# Mutating a nanobody against a spore coat protein U/FanG domain

The target was a spore coat protein U/FanG domain-containing protein, possibly a single domain of it.

Target sequence: MNFGNVTGGIPANIDQTATLTLTCLKNTAYQISLNNGQNNPAATSTRRMATTLGTGTYYLTYELYRDSARSLRWGNTLNVDTVGGTGSGSAQQLTIYGRVPPVTGQPPAGAYNDLVQVTITY

The site consisted mainly of the target's loop residues T44–T46, R66, D67, S71–R73 and T77–T82, with Q31, V83 and G84 in strands. The binder was a nanobody, numbered sequentially along its chain rather than by an antibody scheme.

Starting nanobody: QVQLQESGGGLVQPGGSLRLSCAASGRIDSRYIASWFRQAPGKEREFVATASLGNGNTFYADSVQGRFTVSRDNAKNTVYLQMNSLKPEDTAVYYCAIGPWGTLSPGDYYWGQGTQVTVSS

Modelled complex:
């Protein structure tokens, strides 16, 4: 998922999507978890992208959602905020809805990234 | 169909505690979650906490983690939100919502009417 480059401020939401493709056995119930990424503050679920400039590390908060209106966080708590379904025996596609909220001021320019682990539980 | 009624709101001083209740009428599926949301004046509704009615897994917003606890009494068909160490920024109308876990649409939830919590000296 690519939110674009940070070259100025972020005055409004930046929304993007990505596609997961999975193949599960027919009639097999599953859950898909997205972890909190690799840059979340300790003991929090806050997702952040990171960039390193000189001796400093800078962050931008982002979030991943299950719905197009971006109101239902896609998380990693089974039976709560994961996405469930039933395998068809064929490839199935799921959409991840991402958002970078607006920030005050001007964040340092750079490539901000994060890694999110996807876990399938069945 | 499910109907929800919140209670337990009120005025409390900073550092105080309140326990909100959400009584449900109707059948509650073990595939459901019970969630609490809140909305302060002039702000968008925000997620607070949730619990699975099946396996009991919970999840809390970062702003309330360690201060709020969600629980339930299956015999009474009631979900609770214990709020400790309350702060003025916790002032809001609190809503109970119940629906299937992992839904892709907020329209799949049943919603209560809301109860006011005010944290002020």
């Amino acid at each position: 998922m690519n939110f674009g480059n940070v070259t100025g401020g972020i005055p409004a939401n930046i929304d993007q999507t990505a596609t997961l493709t999975l193949t599960c056995l027919k009639n097999t119930a599953y859950q898909i978890s997205l972890n909190n990424g690799q840059n979340n503050p300790a003991a929090t679920s806050t997702r952040r992208m990171a960039t390193t400039l000189g001796t400093g590390t800078y962050y931008l908060t982002y979030e991943l959602y299950r719905d197009s209106a971006r109101s239902l966080r896609w998380g990693n708590t089974l039976n709560v905020d994961t996405v469930g379904g039933t395998g068809s025996g064929s490839a199935q596609q799921l959409t991840i809805y991402g958002r970078v909220p607006p920030v005050t001021g001007q964040p340092p320019a750079g490539a901000y990234n994060d890694l999110v682990q996807v876990t399938i539980t069945y | 169909q499910v109907q929800l009624q919140e209670s337990g709101g009120g005025l409390v001083q900073p550092g105080g505690s309140l326990r909100l209740s959400c009584a449900a009428s109707g059948r509650i599926d073990s595939r459901y979650i019970a969630s609490w949301f809140r909305q302060a004046p002039g702000k968008e509704r925000e997620f607070v906490a949730t619990a699975s009615l099946g396996n009991g897994n919970t999840f809390y917003a970062d702003s309330v983690q360690g201060r709020f606890t969600v629980s339930r009494d299956n015999a009474k068909n009631t979900v609770y939100l214990q709020m400790n160490s309350l702060k003025p920024e916790d002032t809001a109308v609190y809503y109970c919502a119940i629906g299937p876990w992992g839904t892709l649409s907020p329209g799949d939830y049943y919603w209560g009417q809301g109860t006011q919590v005010t944290v002020s000296s």

All structures and binding effects were computed, not measured. Each trial was compared with the reference, the best design up to that point.

## Trial 1

I33K and G102P were introduced together. The binder's I33 (CDR1) lay against target V80, and the backbone of G102 (CDR3) hydrogen-bonded to target R66 and V80. The predicted consequence was greatly weakened binding, and the variant could not be placed reliably. Lysine may have brought charge to a hydrophobic contact, while proline lacks a backbone NH to donate.

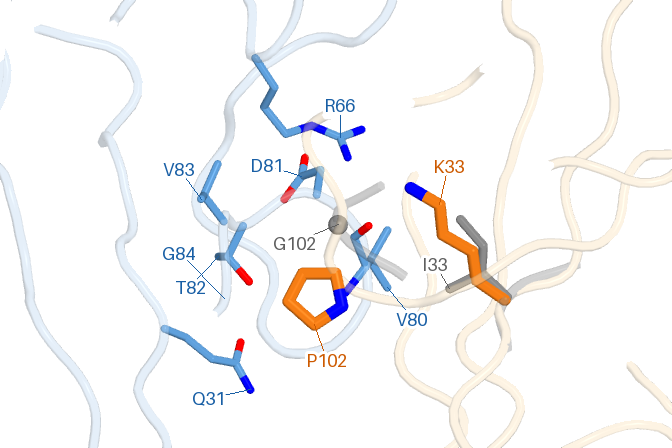
I33K and G102P overlaid on the reference pose near target R66 and V80, with old side chains gray, new ones orange and target residues blue. In every panel, a dashed line is a polar contact in that particular model; a bond that most other predictions lack is treated as absent in the text.

## Trial 2

T50S and S52T altered CDR2, where T50 touched target V80 and S52 touched N79. The pair was predicted to be strongly affinity-reducing. No dependable pose emerged; losing a methyl beside V80 or adding one beside N79 could have spoiled the fit.

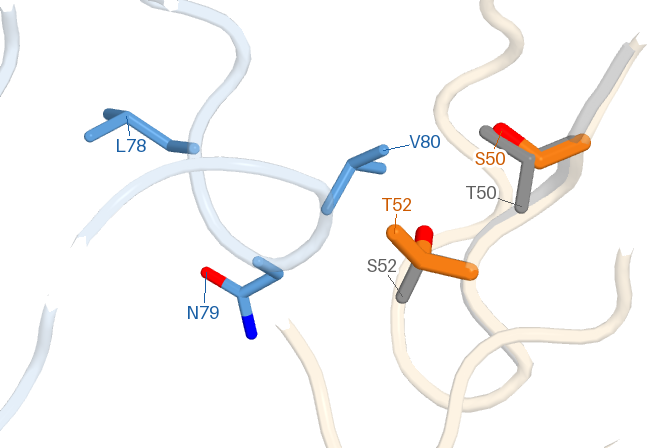
T50S and S52T overlaid on the reference pose near target L78, N79 and V80.

## Trial 3

N55Q lengthened a CDR2 residue that touched and hydrogen-bonded to target N79, while L104I reshaped a CDR3 residue resting on R66. Relative to the reference, modelled binding deteriorated sharply, and the pose was uncertain. Both mutations conserved chemistry, suggesting that reach or branching mattered.

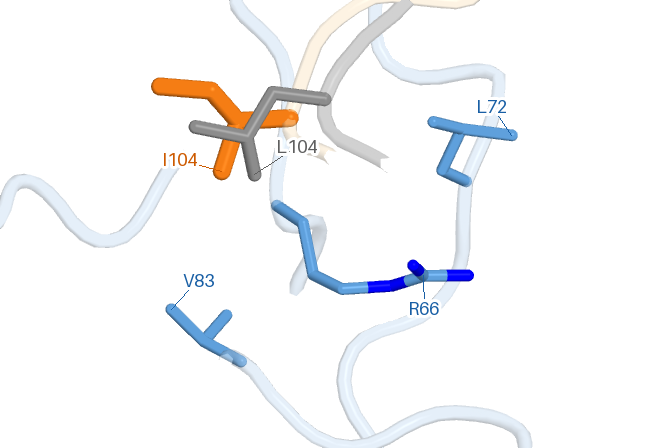
L104I near target R66, L72 and V83.

## Trial 4

S52V and T58S replaced the serine against target N79 and a CDR2 threonine that grazed T77. They left the predicted hold much looser, with no trustworthy pose. Valine, like threonine, branches near the backbone and may have crowded position 52, although T58S could also have contributed.

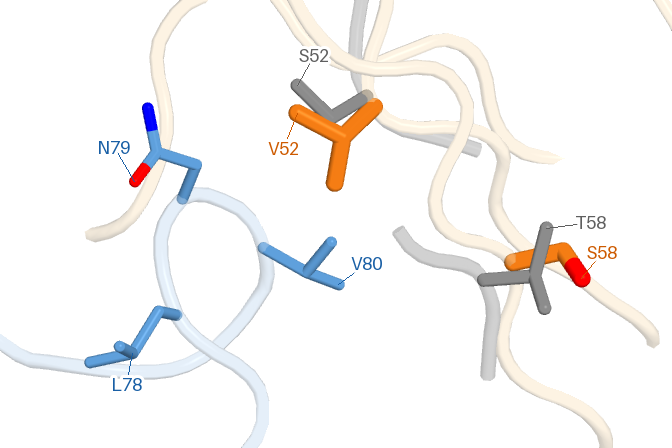
S52V and T58S overlaid on the reference pose near target L78, N79 and V80.

## Trial 5

W101Q and Y109D changed CDR3. W101 spread across target Q31, N79, V80 and G84, whereas Y109 only brushed L72. The computed interface became far weaker, and its geometry was unresolved. Glutamine probably could not replace the broad indole surface.

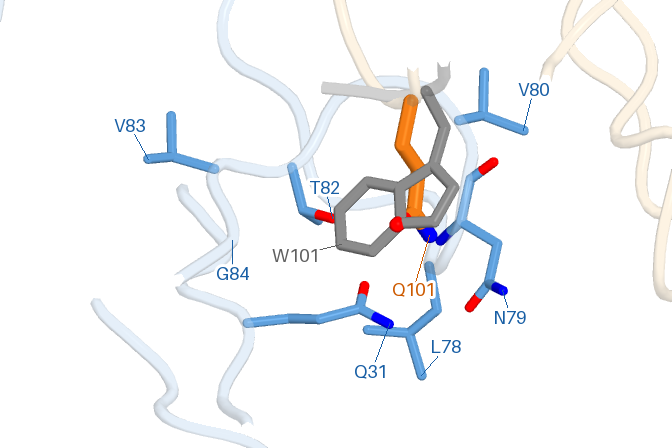
W101Q overlaid on the reference pose near target Q31, N79, V80 and G84.

## Trial 6

I33V shortened the side chain against target V80, and P106L replaced a CDR3 proline against L72. In the prediction, the pair beat the reference by a wide margin and became the new reference. V33 still met V80, while L106 reached both S71 and L72. Leucine's longer nonpolar side chain plausibly covered this loop better, but neither mutation was tested alone.

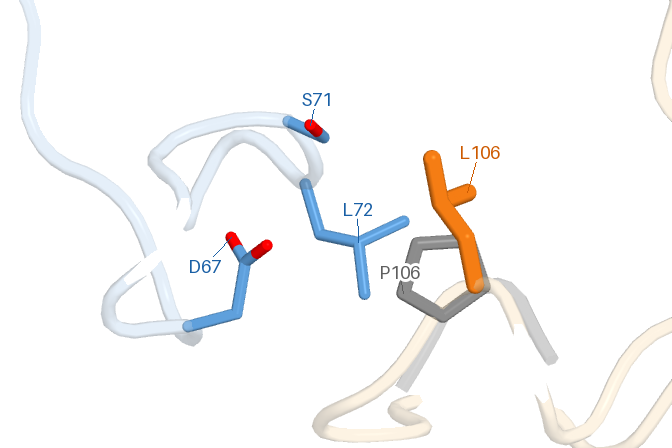
P106L near target D67, S71 and L72.

## Trial 7

T50V and G102Y both changed neighbours of target V80: T50 lay against it, and G102 hydrogen-bonded to its backbone. Predicted binding strengthened, and both were carried forward. V50 kept its contact, whereas Y102 made no lasting one. The binder's W101 left V80 and gained a backbone hydrogen bond to target R66, while T103 lost one. Replacing a hydroxyl with a methyl may have suited the nonpolar V80, though the CDR3 rearrangement could also account for the gain.

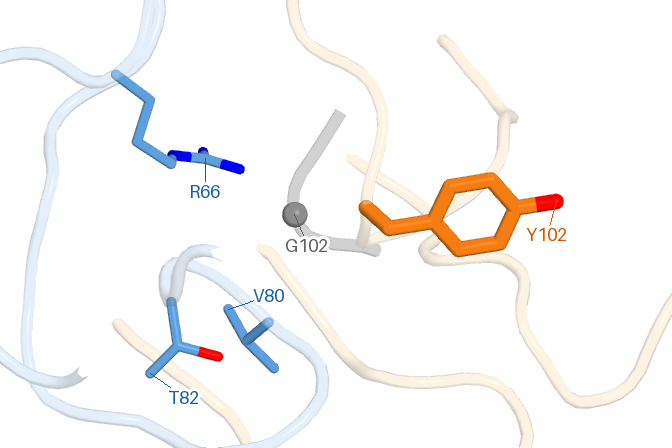
G102Y near target R66, V80 and T82.

## Trial 8

S52F and F59M changed CDR2, where S52 now only skimmed target N79 and V80, and F59 rested against S45 and R73. The variant was computed to lose much affinity and had no well-defined pose. Phenylalanine may have been too bulky at 52, or methionine a poor substitute for the flat ring at 59.

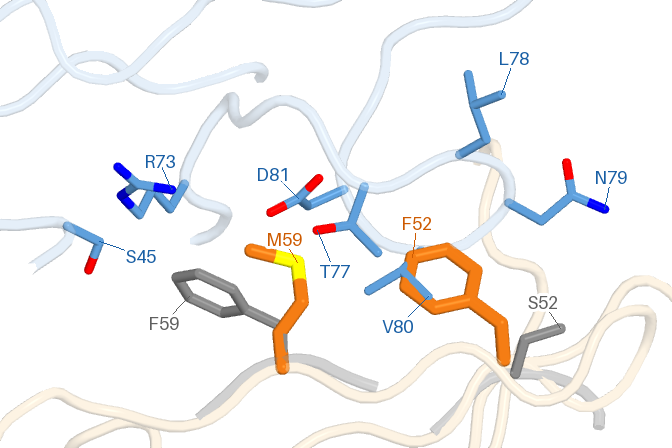
S52F and F59M overlaid on the reference pose near target S45, R73, N79 and V80.

## Trial 9

F59T removed the ring against target S45 and R73, and L104G removed the side chain against R66. Predicted binding deteriorated markedly. T59 hydrogen-bonded to target T77, G104 came marginally near D67 and L72, and W101 gained contacts with V80 and T82. These gains apparently did not offset losing two large side chains.

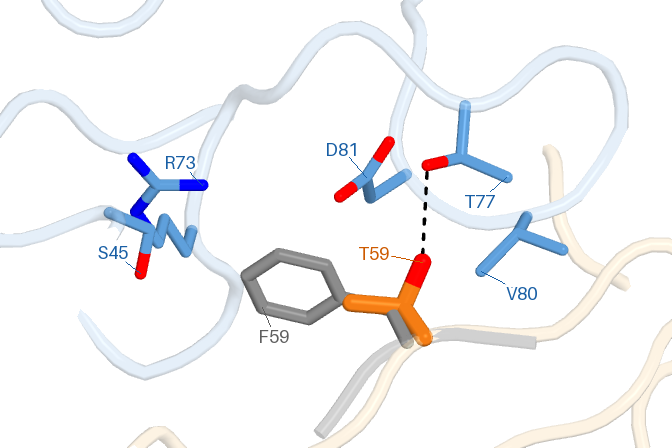
F59T near target S45, R73 and T77.

## Trial 10

N55Y and N57I replaced two CDR2 asparagines. N55 touched target N79, while N57 touched T77 and hydrogen-bonded to the L78 backbone. The modelled hold was far looser, without a credible pose. Isoleucine's side chain cannot hydrogen-bond, and tyrosine may have overfilled position 55.

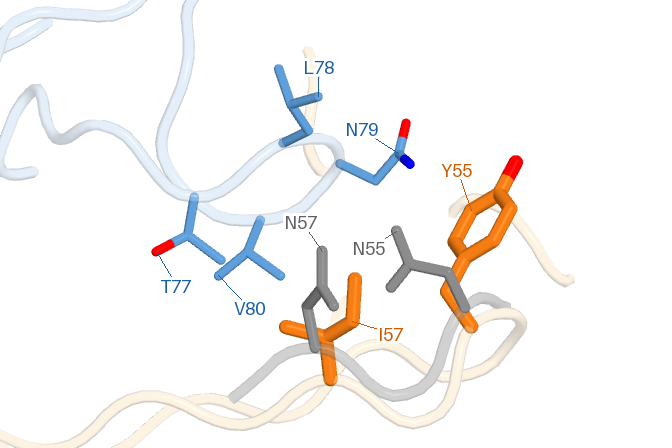
N55Y and N57I near target T77, L78 and N79.

## Trial 11

P100R and G107S changed CDR3 residues with no persistent target contact. The interface was predicted to become stronger, and this variant became the reference. Neither new residue engaged the target, and L104 slackened against target R66. The contacts did not explain the gain; altered loop conformation was one possibility.

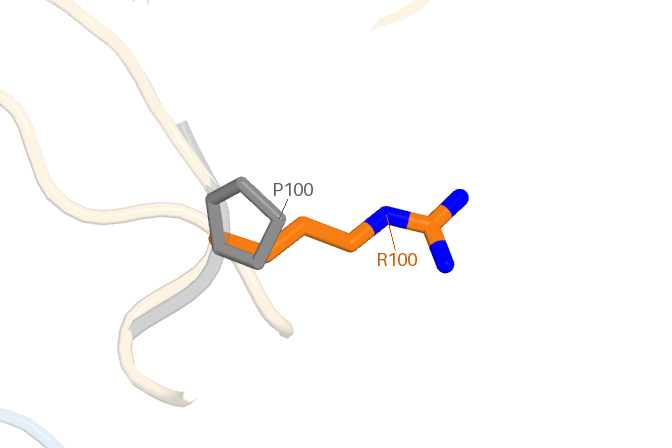
P100R, with no target residue close enough to be drawn.

## Trial 12

V50T restored threonine against target V80, and L104Q replaced a leucine that now only grazed R66, D67 and L72. Against the reference, the pair lost heavily on predicted binding. T50 still met V80, and Q104 kept the faint contacts and also brushed V83. With contacts so similar, the cost may have come from making both positions more polar.

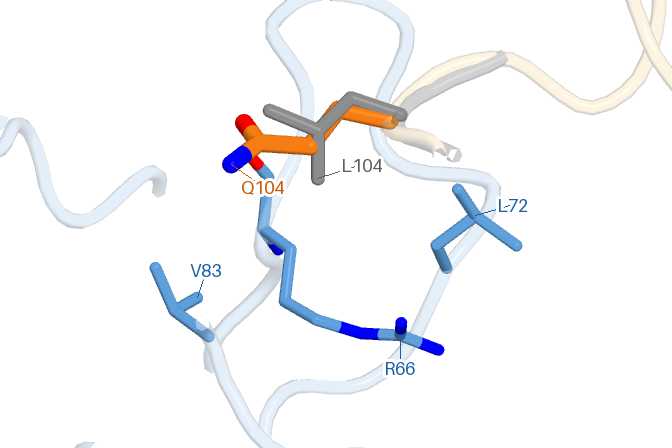
L104Q near target R66, L72 and V83.

## Trial 13

W101H and L104F were combined. W101 covered target Q31, N79 and G84 and bonded to R66 through its backbone; L104 lay loosely near R66, D67 and L72. The expected consequence was much weaker binding. H101 retained only N79, although F104 reached target V83, S52 met N79 and Y102 met G84. Histidine was probably too small to fill tryptophan's place, though F104 may have shared responsibility.

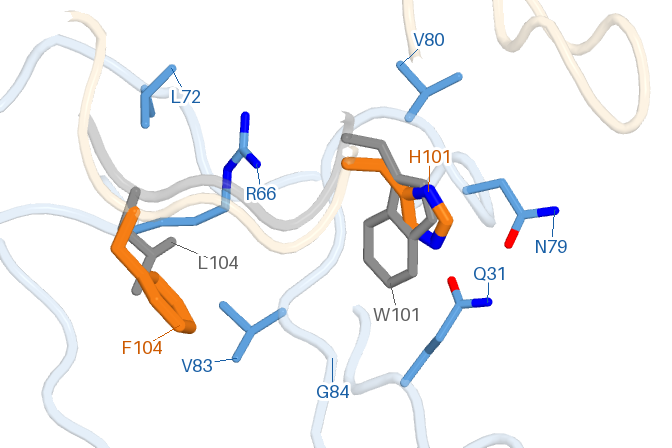
W101H and L104F near target Q31, R66, N79, V83 and G84.

## Trial 14

T58H and Y109P replaced residues in slight contact with target T77 and L72, respectively. The pair was strongly affinity-reducing in the model, and no reliable pose was found. Such faint contacts hardly explained the loss; proline may have distorted CDR3.

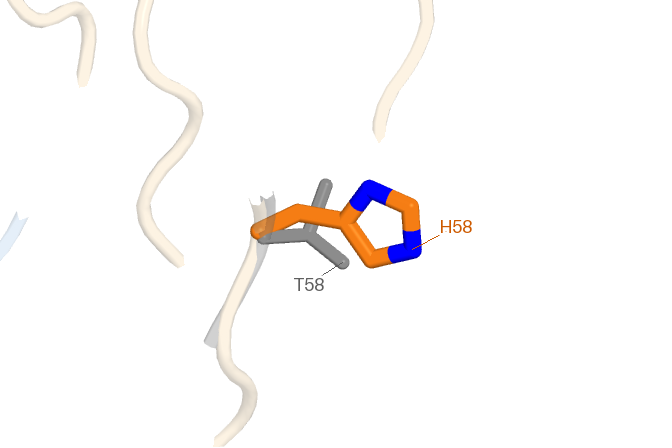
T58H overlaid on the reference pose, with no target residue close enough to be drawn.

## Trial 15

V33P and L104T replaced a valine now skimming target N79 and V80 and the leucine skimming R66, D67 and L72. Computed binding deteriorated steeply, leaving the pose undetermined. Proline may have strained the backbone, or threonine lacked leucine's nonpolar reach.

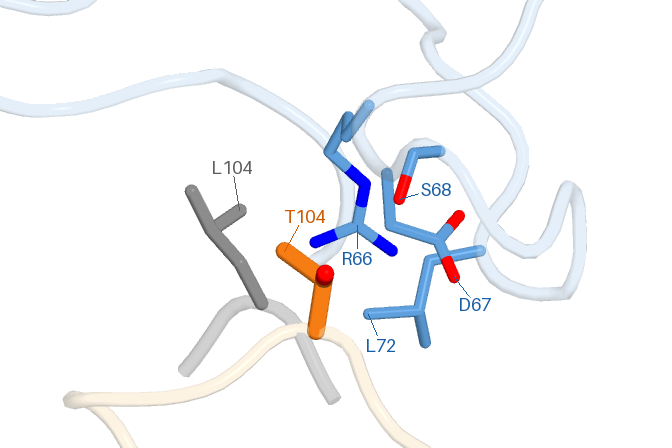
L104T overlaid on the reference pose near target R66, D67 and L72.

## The final design

The best design came from trial 11 and carried I33V, T50V, P100R, G102Y, P106L and G107S. It was predicted to bind far better than the start, with a confidently modelled interface.

Final nanobody: QVQLQESGGGLVQPGGSLRLSCAASGRIDSRYVASWFRQAPGKEREFVAVASLGNGNTFYADSVQGRFTVSRDNAKNTVYLQMNSLKPEDTAVYYCAIGRWYTLSLSDYYWGQGTQVTVSS

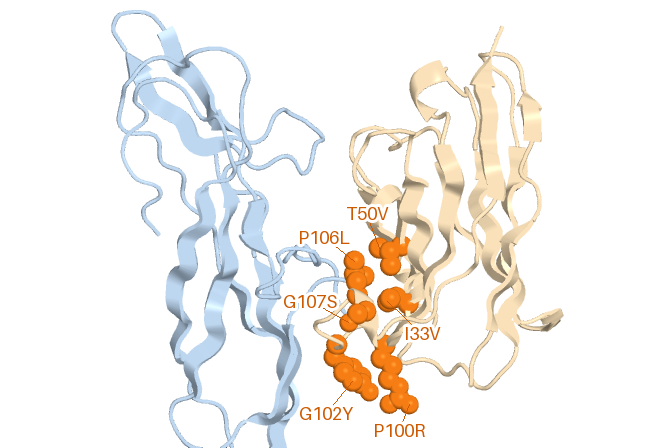
The final complex, with the target pale blue, the binder pale orange and side chains differing from the start as orange spheres.

## What this target wants

The predictions favored nonpolar cover over the target's loops: binder V50 against V80, L106 against S71 and L72, an aromatic F59 against S45 and R73, and a broad W101 across Q31, N79 and G84, its backbone bonded to R66. Short polar side chains completed the interface. Binder N55 and N57 hydrogen-bonded to the target's L78 backbone while touching N79 and T77, respectively. Framework D62, never mutated, touched target T44 and hydrogen-bonded to S45 and T46.

The predictions also favored keeping the binder's small S52 and, despite its loose contacts, L104. They argued against branching or bulk at 52, smaller residues at 101, replacing N55, N57 or F59, lysine or proline at 33, and proline at 102 or 109. Because every trial changed two positions, these single-residue preferences remained inferences.